# Designing a minibinder against Csm2

The target is the archaeal CRISPR system Cms protein Csm2.

Target sequence: MKKVYDDRYRRDRENPRELIEKLLSDLNRPPWKEISKTDGYADKFSGTLRLNTTQLRKFFDTVKNINDKLSSGKSWEEVEGEVWRLIPALKYAKARGLCDDHFVNFVEKGLGKVSRSSNKEEAFKNFAKIFEAVVAYSKYRGK

Starting binder sequence: NVEVTEEQVREVRRILREELRKILPDPEERERAFREFTDLIIKAIRKYGDSPREAVLLMAELIKHGLTAEEVANLTDL

The predicted pose of the binder on its target:
């Protein structure tokens, strides 16, 4: 019987910190092909996470709801409080074992890049789409 | 899930009042937070088996940062 051991599960290929950097490399012009493809950045990053899809979905639904408010005409200033309140909620979830450091780092770094963007609405929308890809691949992995 | 006793509920209420005085100077805000968050804290004890103090302290941090009870229930699976 042949051992099942392939490159996708080797821990020395790419670490979560490097994958976060690649996922969030340019929130104005994300490298969508590399992010979204099978064995791309979102697929690989979802594989490093140690949390269930339900918790990922709850945070993503909140991000999506904020994005819907922006699309309906609310300004960044009107939703910014909701955006930043995600961080203490993430840390509570981590304290409860509902998510891990990699997920917290992904969201914190992503929101940090959004806050420094010259077009925060566009950056947040793209962050939300990257986040959606991560959630989708986490669900595919049977979580 | 763990059964939550009447003694634990009393302890939650006592500690929550104590913590809210430290973080919310407005009495009306304290009363609203007390009403809105007591049940969430009891749910957290039931789900995770925290001591009353542990559960209150974790929740107080969220209250301090201005999360609503709805936001907490949605984001923390309570």
């Amino acid at each position: 019987m042949k051992k099942v051991y392939d490159d996708r599960y080797r821990r020395d290929r790419e670490n979560p910190r490097e994958l976060i950097e690649k996922l969030l490399s340019d929130l104005n012009r994300p490298p969508w092909k590399e992010i979204s493809k099978t064995d791309g950045y979102a697929d690989k990053f979802s594989g490093t996470l140690r949390l269930n899809t339900t918790q990922l979905r709850k945070f993503f639904d909140t991000v999506k709801n904020i994005n819907d408010k922006l699309s309906s005409g609310k300004s960044w200033e009107e939703v910014e409080g909701e955006v930043w309140r995600l961080i203490p909620a993430l840390k509570y979830a981590k304290a409860r074992g509902l998510c891990d450091d990699h997920f917290v780092n992904f969201v914190e770094k992503g929101l940090g890049k959004v806050s420094r963007s010259s077009n925060k609405e566009e950056a947040f929308k793209n962050f939300a789409k990257i986040f959606e890809a991560v959630v989708a691949y986490s669900k595919y992995r049977g979580k | 899930n763990v059964e939550v006793t009447e003694e634990q509920v009393r302890e939650v209420r006592r500690i929550l009042r104590e913590e809210l005085r430290k973080i919310l100077p407005d009495p009306e805000e304290r009363e609203r937070a007390f009403r809105e968050f007591t049940d969430l804290i009891i749910k957290a004890i039931r789900k995770y088996g925290d001591s009353p103090r542990e559960a209150v302290l974790l929740m107080a941090e969220l209250i301090k940062h201005g999360l609503t009870a709805e936001e907490v229930a949605n984001l923390t699976d309570l």

None of these binders has been made or tested, so every structure and binding effect is a computed prediction.

## The surface around target R85, P88 and Y92

The first variant combines E71S, N74Q and L75F in the binder's fourth helix. E71 forms a salt bridge with target R85, and N74 grazes target K58. L75 sits against target F59, T62, L86 and A89 and makes a backbone hydrogen bond to Q55. The prediction is that binding falls far below that of the starting design, which remains the reference. No reliable pose emerges. A lost charge pair or crowding by phenylalanine could be responsible, but the effects cannot be separated.

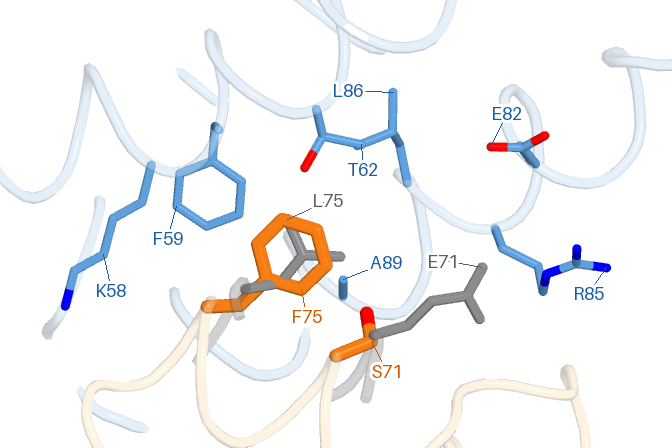
L75F and E71S near target F59, T62, R85 and L86, with old side chains in gray, new ones in orange and target residues in blue. In every panel, a dashed line is a polar contact in that particular model; a bond that most other predictions lack is treated as absent in the text.

Y48F removes the hydroxyl from a binder tyrosine that lies against target R96, while L62F enlarges a leucine touching target P88 and Y92. Against Csm2, this variant is predicted to perform far worse than the reference. Its placement is uncertain, leaving open whether the missing hydroxyl or the added bulk matters more.

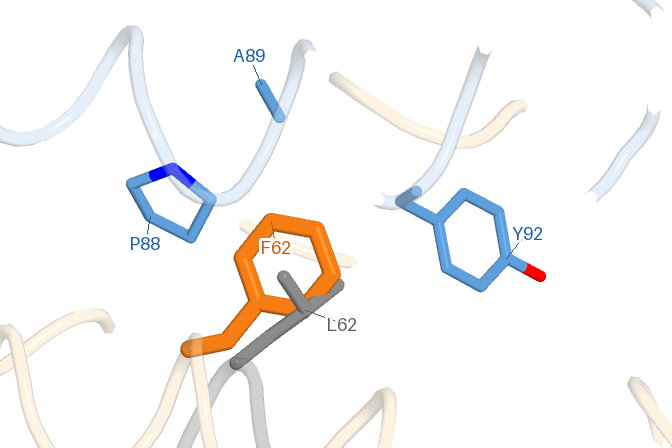
L62F beside target P88, A89 and Y92.

L67E puts a charge on a binder loop residue that rests on target R85, P88 and A89. The computed consequence for complex formation is a large loss, with no dependable pose. Although an arginine is nearby, proline and alanine offer a carboxylate little in exchange for the water it must shed, so this spot probably needs a nonpolar side chain.

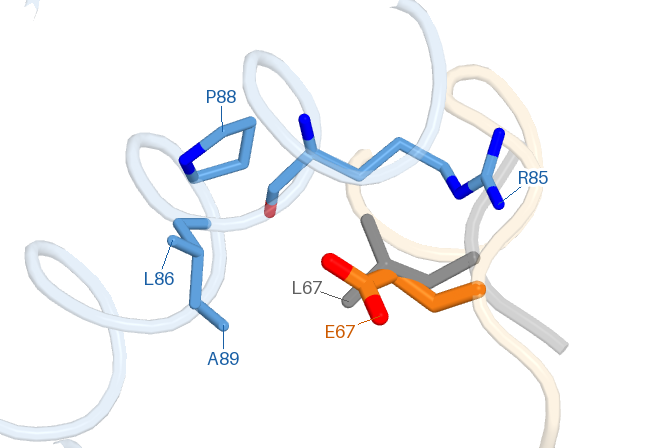
L67E beside target R85, L86, P88 and A89.

L58M changes a leucine in the binder's third helix that touches target Y92. With this replacement, the binder is expected to bind more tightly. M58 keeps the contact with target Y92 and also reaches R96, probably because methionine is longer and more flexible than leucine while still nonpolar. This variant becomes the reference.

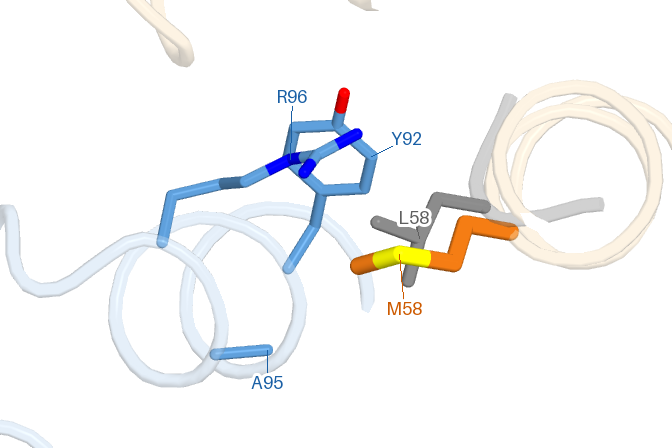
L58M beside target Y92, A95 and R96.

F37H and E61F alter the binder's second and third helices, at positions with no lasting contact with the target. The predicted call is that binding goes up, and both replacements join the reference. H37 still makes no steady contact, whereas F61 lies against target P88 and K91. Elsewhere, binder T76 gains a backbone hydrogen bond to target K58, binder D77 loses its salt bridge to that lysine, and binder L67 leaves target A89. A ring covering proline and the hydrocarbon part of lysine is a plausible source of the gain, though F37H may contribute too.

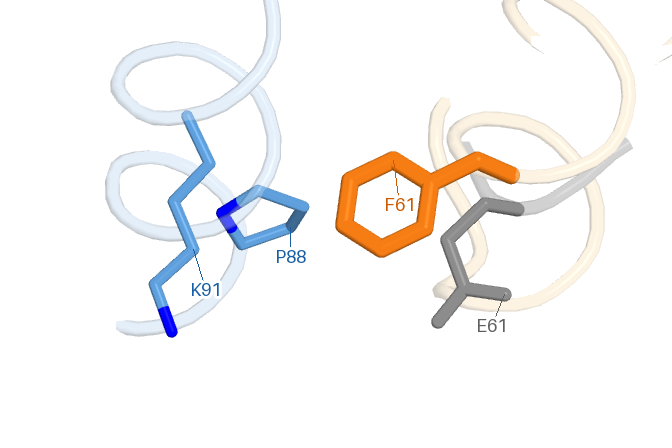
E61F beside target P88 and K91.

Y48S, F61H and E71G change the binder residues that meet target R96, the P88 and K91 patch, and R85, respectively. In the prediction, this variant performs far worse than the reference. It has no trustworthy pose. Shortening two side chains and making a third more polar probably removes support across much of the interface.

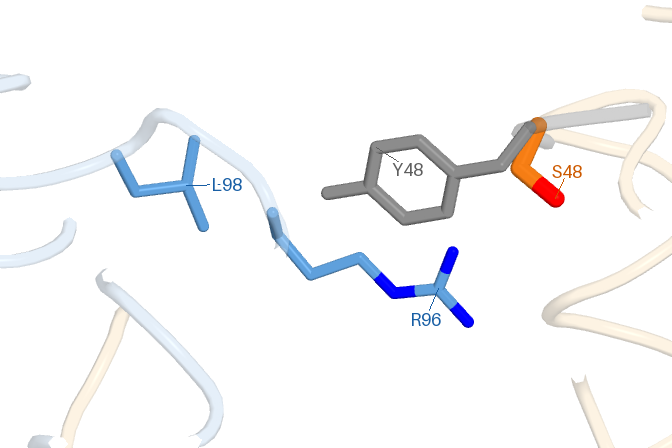
Y48S, overlaid on the reference pose, near target R96 and L98.

E71W alone replaces the binder glutamate that lies along target R85 and pairs with its charge. For complex formation, the modelled result is a large loss. W71 touches target T62 instead, and binder L75 loses its hold on target Q55, T62 and L86. Binder L67 regains target A89 and binder D77 regains its salt bridge to target K58, but these do not compensate. The indole seems both to give up a useful charge pair and to intrude on the leucine's site.

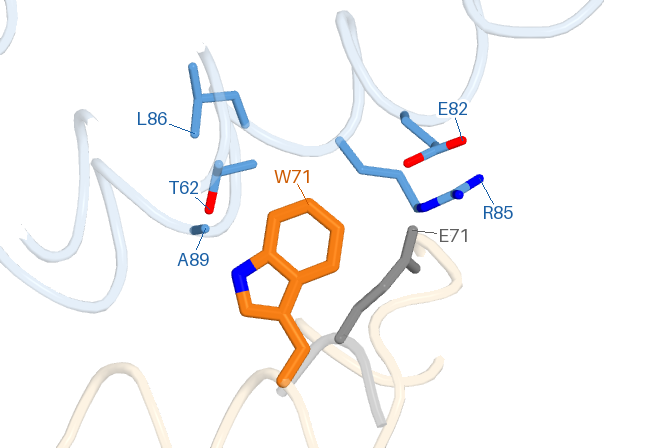
E71W among target T62, E82, R85 and L86.

H65Y puts a larger ring at a third-helix position of the binder that touches target P88. The binder is now expected to bind less tightly. Y65 touches the same proline, so the contacts do not explain the decline.

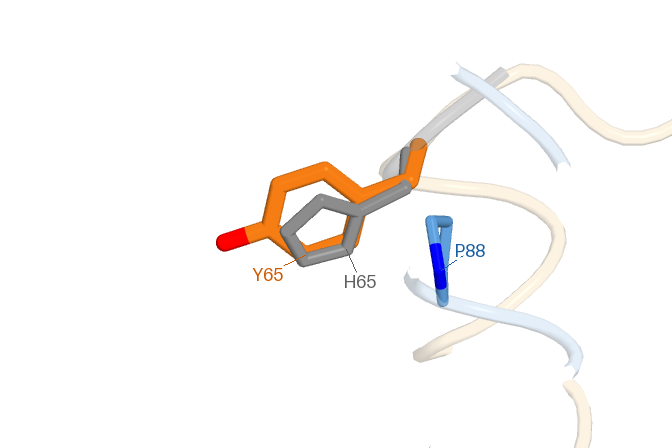
H65Y beside target P88.

D50V, M58R and L62Y come together. In the reference, binder D50 forms a salt bridge with target R96, binder M58 touches target Y92, A95 and R96, and binder L62 meets target P88 and Y92. The call here is that predicted binding drops steeply. No convincing complex is found. Removing an acid and adding an arginine near target R96 could turn attraction into repulsion, and the tyrosine may be too large for its space.

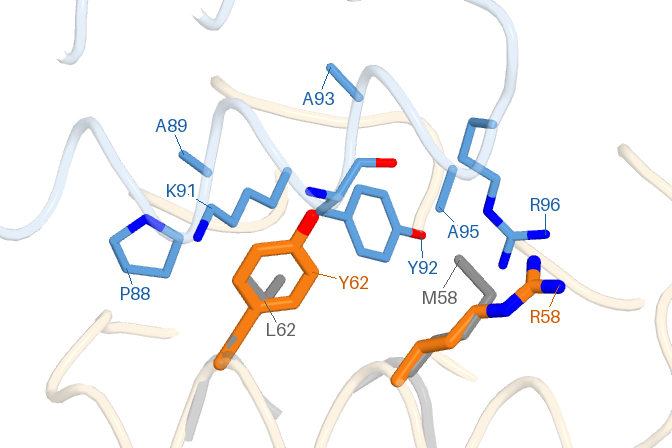
M58R and L62Y, overlaid on the reference pose, near target P88, Y92, A95 and R96.

M58L restores the starting leucine in place of the binder methionine that spans target Y92, A95 and R96. Against the target, this variant is computed to perform far worse than the reference. Leucine reaches only target Y92. Together with the earlier change in the opposite direction, this suggests that methionine's extra reach matters, with or without H37 and F61 in the binder.

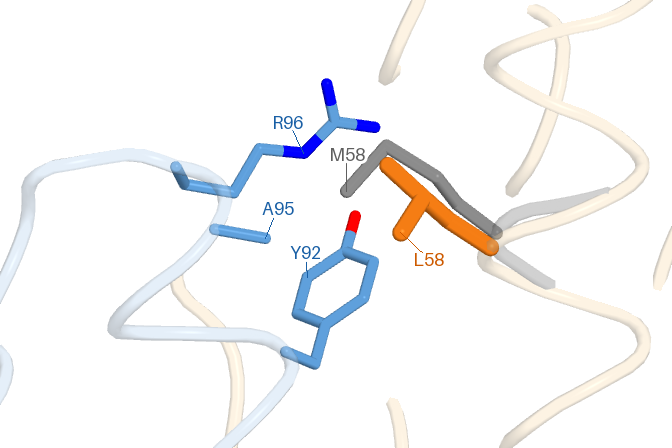
M58L beside target Y92, A95 and R96.

## The binder's C-terminal end and the neighbouring helical face

A73E and L75E add two acids to the binder's fourth helix. A73 has a backbone hydrogen bond to target K58, and L75 occupies the site lined by target F59, T62, L86 and A89. The predicted effect on complex formation is a large loss. E73 only brushes target K58, E75 retains just target T62 and A89, and binder T76 loses its hydrogen bond to target K58. Glutamate is probably a poor match for the hydrophobic target residues F59 and L86, although neither replacement is tried alone.

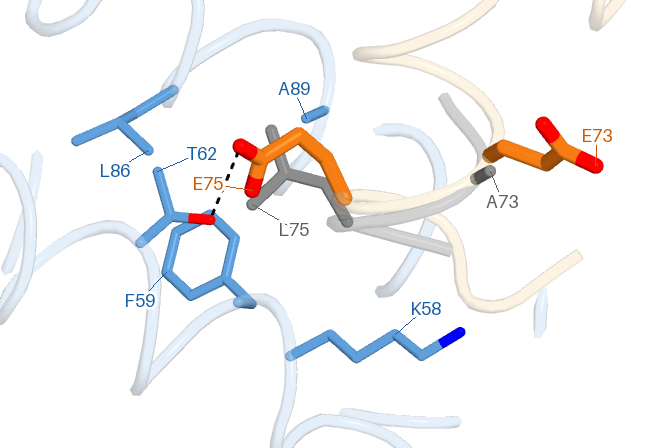
L75E and A73E near target K58, F59, T62, L86 and A89.

D77E adds a methylene to an acid in the binder's tail that currently touches target L98. With it, the binder is expected to bind less tightly. E77 lies against target T54, Q55 and K58 and hydrogen bonds to the Q55 backbone. The backbone hydrogen bond from binder T76 to target K58 gives way to one from binder N74, and binder L67 regains target A89. The contacts offer no clear explanation, and they show that touching more of the target need not help.

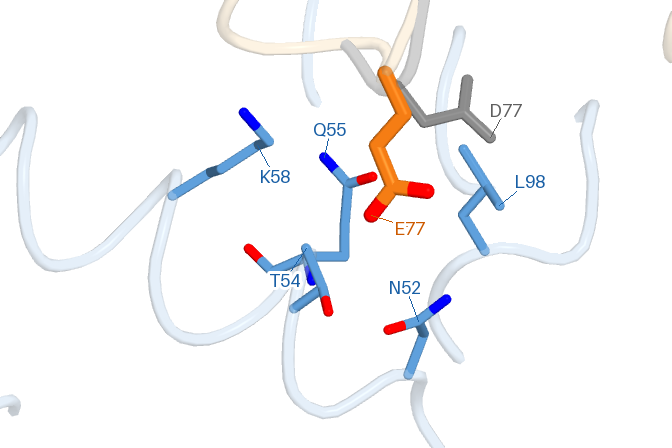
D77E among target N52, T54, Q55, K58 and L98.

A44H and F61W enlarge two binder residues: A44 only just reaches target Y92 and R96, and F61 covers target P88 and K91. The computed verdict is that binding is sharply down. H44 contacts and hydrogen bonds to both target Y92 and R96, but W61 keeps only target P88. Binder E71 no longer lies along target R85, binder L75 leaves target L86, and binder T76 loses its bond to target K58. Binder L67 and D77 recover their starting links to target A89 and K58, respectively. The added bulk may shift the whole binder, costing more than the new bonds return.

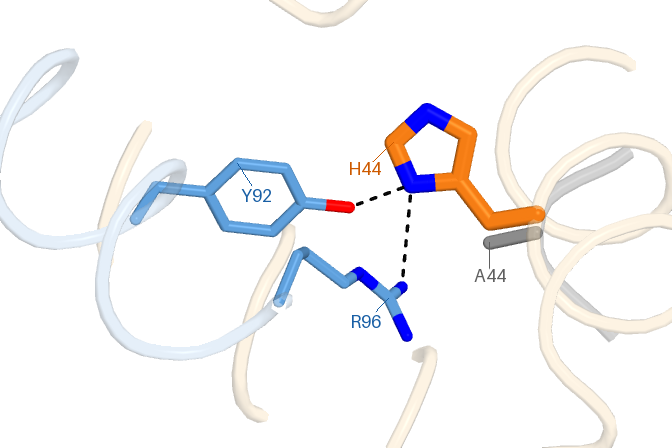
A44H beside target Y92 and R96.

F61E and L67E put acids where binder F61 meets target P88 and K91 and binder L67 meets target R85 and P88. The variant is predicted to fare far worse than the reference, and it cannot be placed with confidence. As with L67E alone, the likely lesson is that the area around target P88 prefers nonpolar cover despite the positive charges beside it.

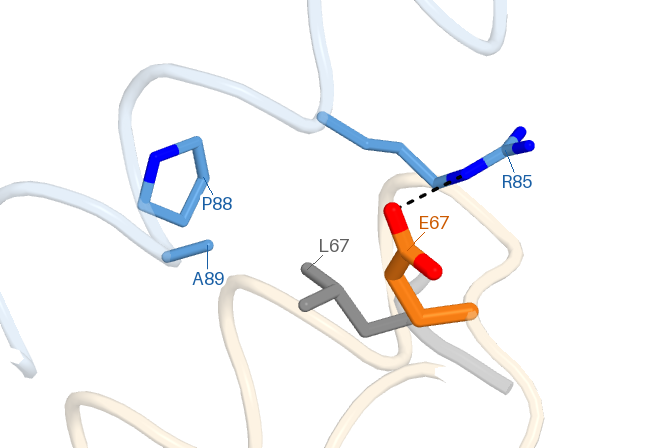
L67E near target R85, P88 and A89.

L75K changes only the binder leucine nestled among target F59, T62, L86 and A89. The consequence for modelled complex formation is a large loss. No well-defined pose remains, probably because burying a charged amine in this mostly hydrophobic site is costly.

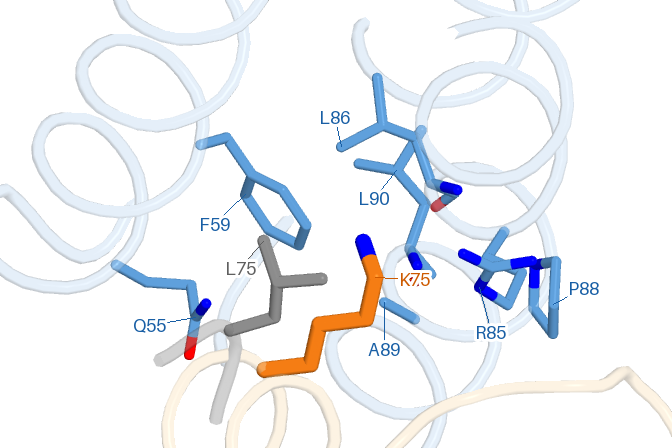
L75K, overlaid on the reference pose, near target Q55, F59, L86 and A89.

Y48Q, H65M and L75I replace the binder's contacts with target R96, P88 and the F59 site, respectively. With these three, the binder is expected to bind much less tightly. Its position on the target is unresolved. Isoleucine is hydrophobic like leucine but branches closer to the backbone, so shape may matter here, although either of the other replacements could also explain the result.

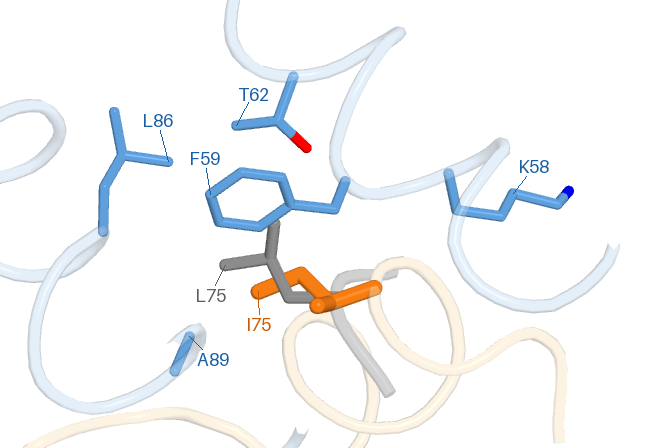
L75I among target K58, F59, T62, L86 and A89.

## Contacts around target K58, P88 and R96

L24I, A73K and D77Q are combined. Binder L24 has no persistent target contact, binder A73 makes a backbone hydrogen bond to target K58, and binder D77 touches target L98. The prediction is that binding goes up, and all three enter the reference. I24 still makes no steady contact, and K73 only skims target K58. Q77 hydrogen bonds to target N52 and Q55 while resting against T54, K58 and L98. Glutamine has the reach of the glutamate tried earlier, but its neutral amide can donate hydrogen bonds as well as accept them. That may explain the gain, though no variant isolates it.

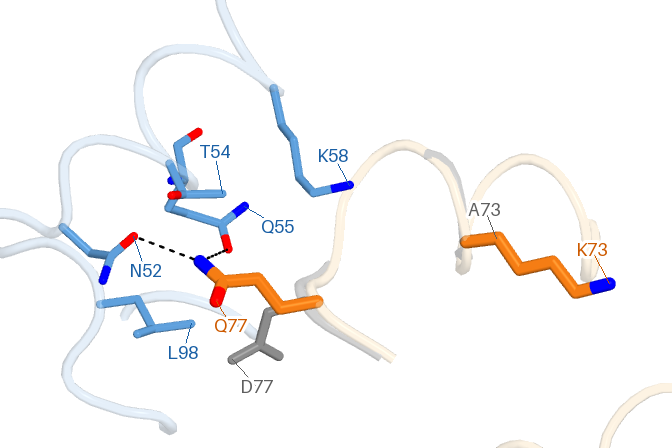
D77Q and A73K near target N52, T54, Q55, K58 and L98.

A44L, Y48M and H65Y alter a binder alanine at the edge of target Y92 and R96, the tyrosine against target R96, and the histidine against target P88. Against Csm2, the modelled variant performs far worse than the reference and yields no reliable pose. H65Y is already unfavorable alone in an earlier reference, and reshaping the surface opposite target R96 may add to the cost.

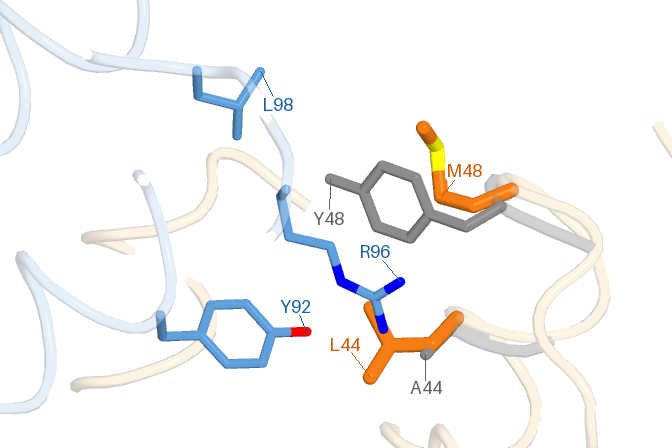
Y48M and A44L, overlaid on the reference pose, near target Y92, R96 and L98.

H65Y, L75F and Q77G change the binder histidine on target P88, the leucine in the target's F59 site, and the glutamine bonded to target N52 and Q55. The predicted consequence for complex formation is a large loss. Y65 still meets target P88, but F75 keeps only target T62 and A89, and G77 has no lasting contact. Binder F61 also loses target K91, and binder T76 loses its bond to target K58. A poorly fitting ring and an unanchored tail may both contribute.

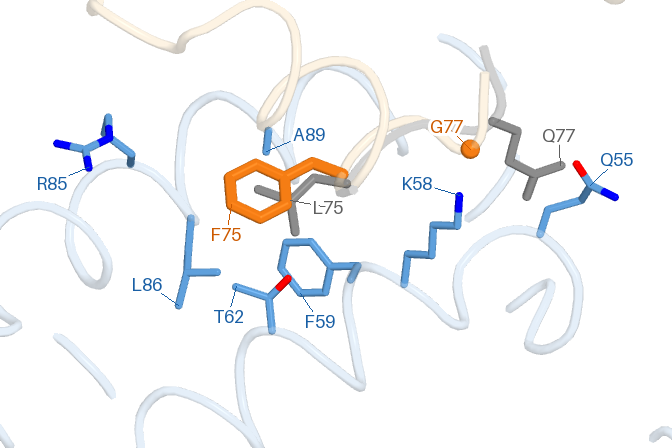
L75F and Q77G near target Q55, K58, F59, T62, L86 and A89.

## The whole interface

The best design carries L24I, F37H, L58M, E61F, A73K and D77Q. It is predicted to bind far better than the starting design, and its interface is modelled with confidence.

Its sequence is: NVEVTEEQVREVRRILREELRKIIPDPEERERAFREHTDLIIKAIRKYGDSPREAVLMMAFLIKHGLTAEEVKNLTQL

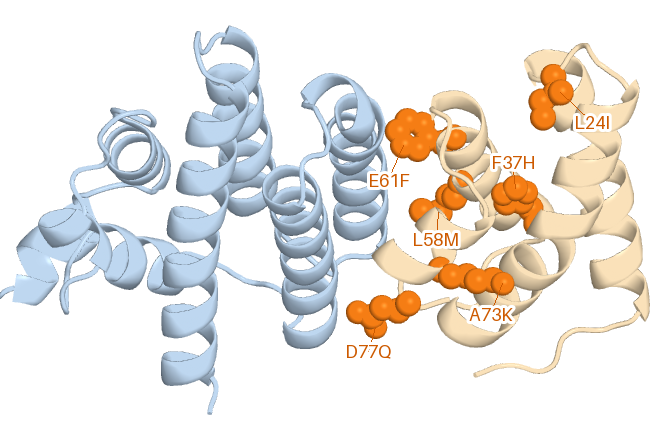
The final complex, with the target in pale blue, the binder in pale orange and side chains that differ from the start as orange spheres.

The predictions favor a nonpolar centre made of side chains that fit closely. Binder L75 fills the site formed by target F59, T62, L86 and A89. Binder F61, L62, H65 and L67 surround target P88, and binder M58 stretches from target Y92 to R96. Methionine at this position is the best-supported gain, since it is preferred to leucine in single replacements in both directions.

Around that centre, the favored design has specific partners for the target's polar residues. Binder E71 pairs with target R85, while binder D50 pairs with target R96 and binder Y48 lies alongside. In the binder's tail, the T76 backbone bonds to target K58, and the neutral Q77 bonds to target N52 and Q55.

Single replacements argue against an acid at binder position 67, lysine at 75, tryptophan at 71, tyrosine at 65 and glutamate at 77. Every variant that replaces binder Y48, F61, L62 or L75 is also predicted to bind far worse, though most of that evidence comes from combined changes. Overall, the predictions favor keeping the leucines and the salt bridges to the target's arginines, adding reach with flexible side chains, and keeping charge and extra bulk out of sites that are already filled.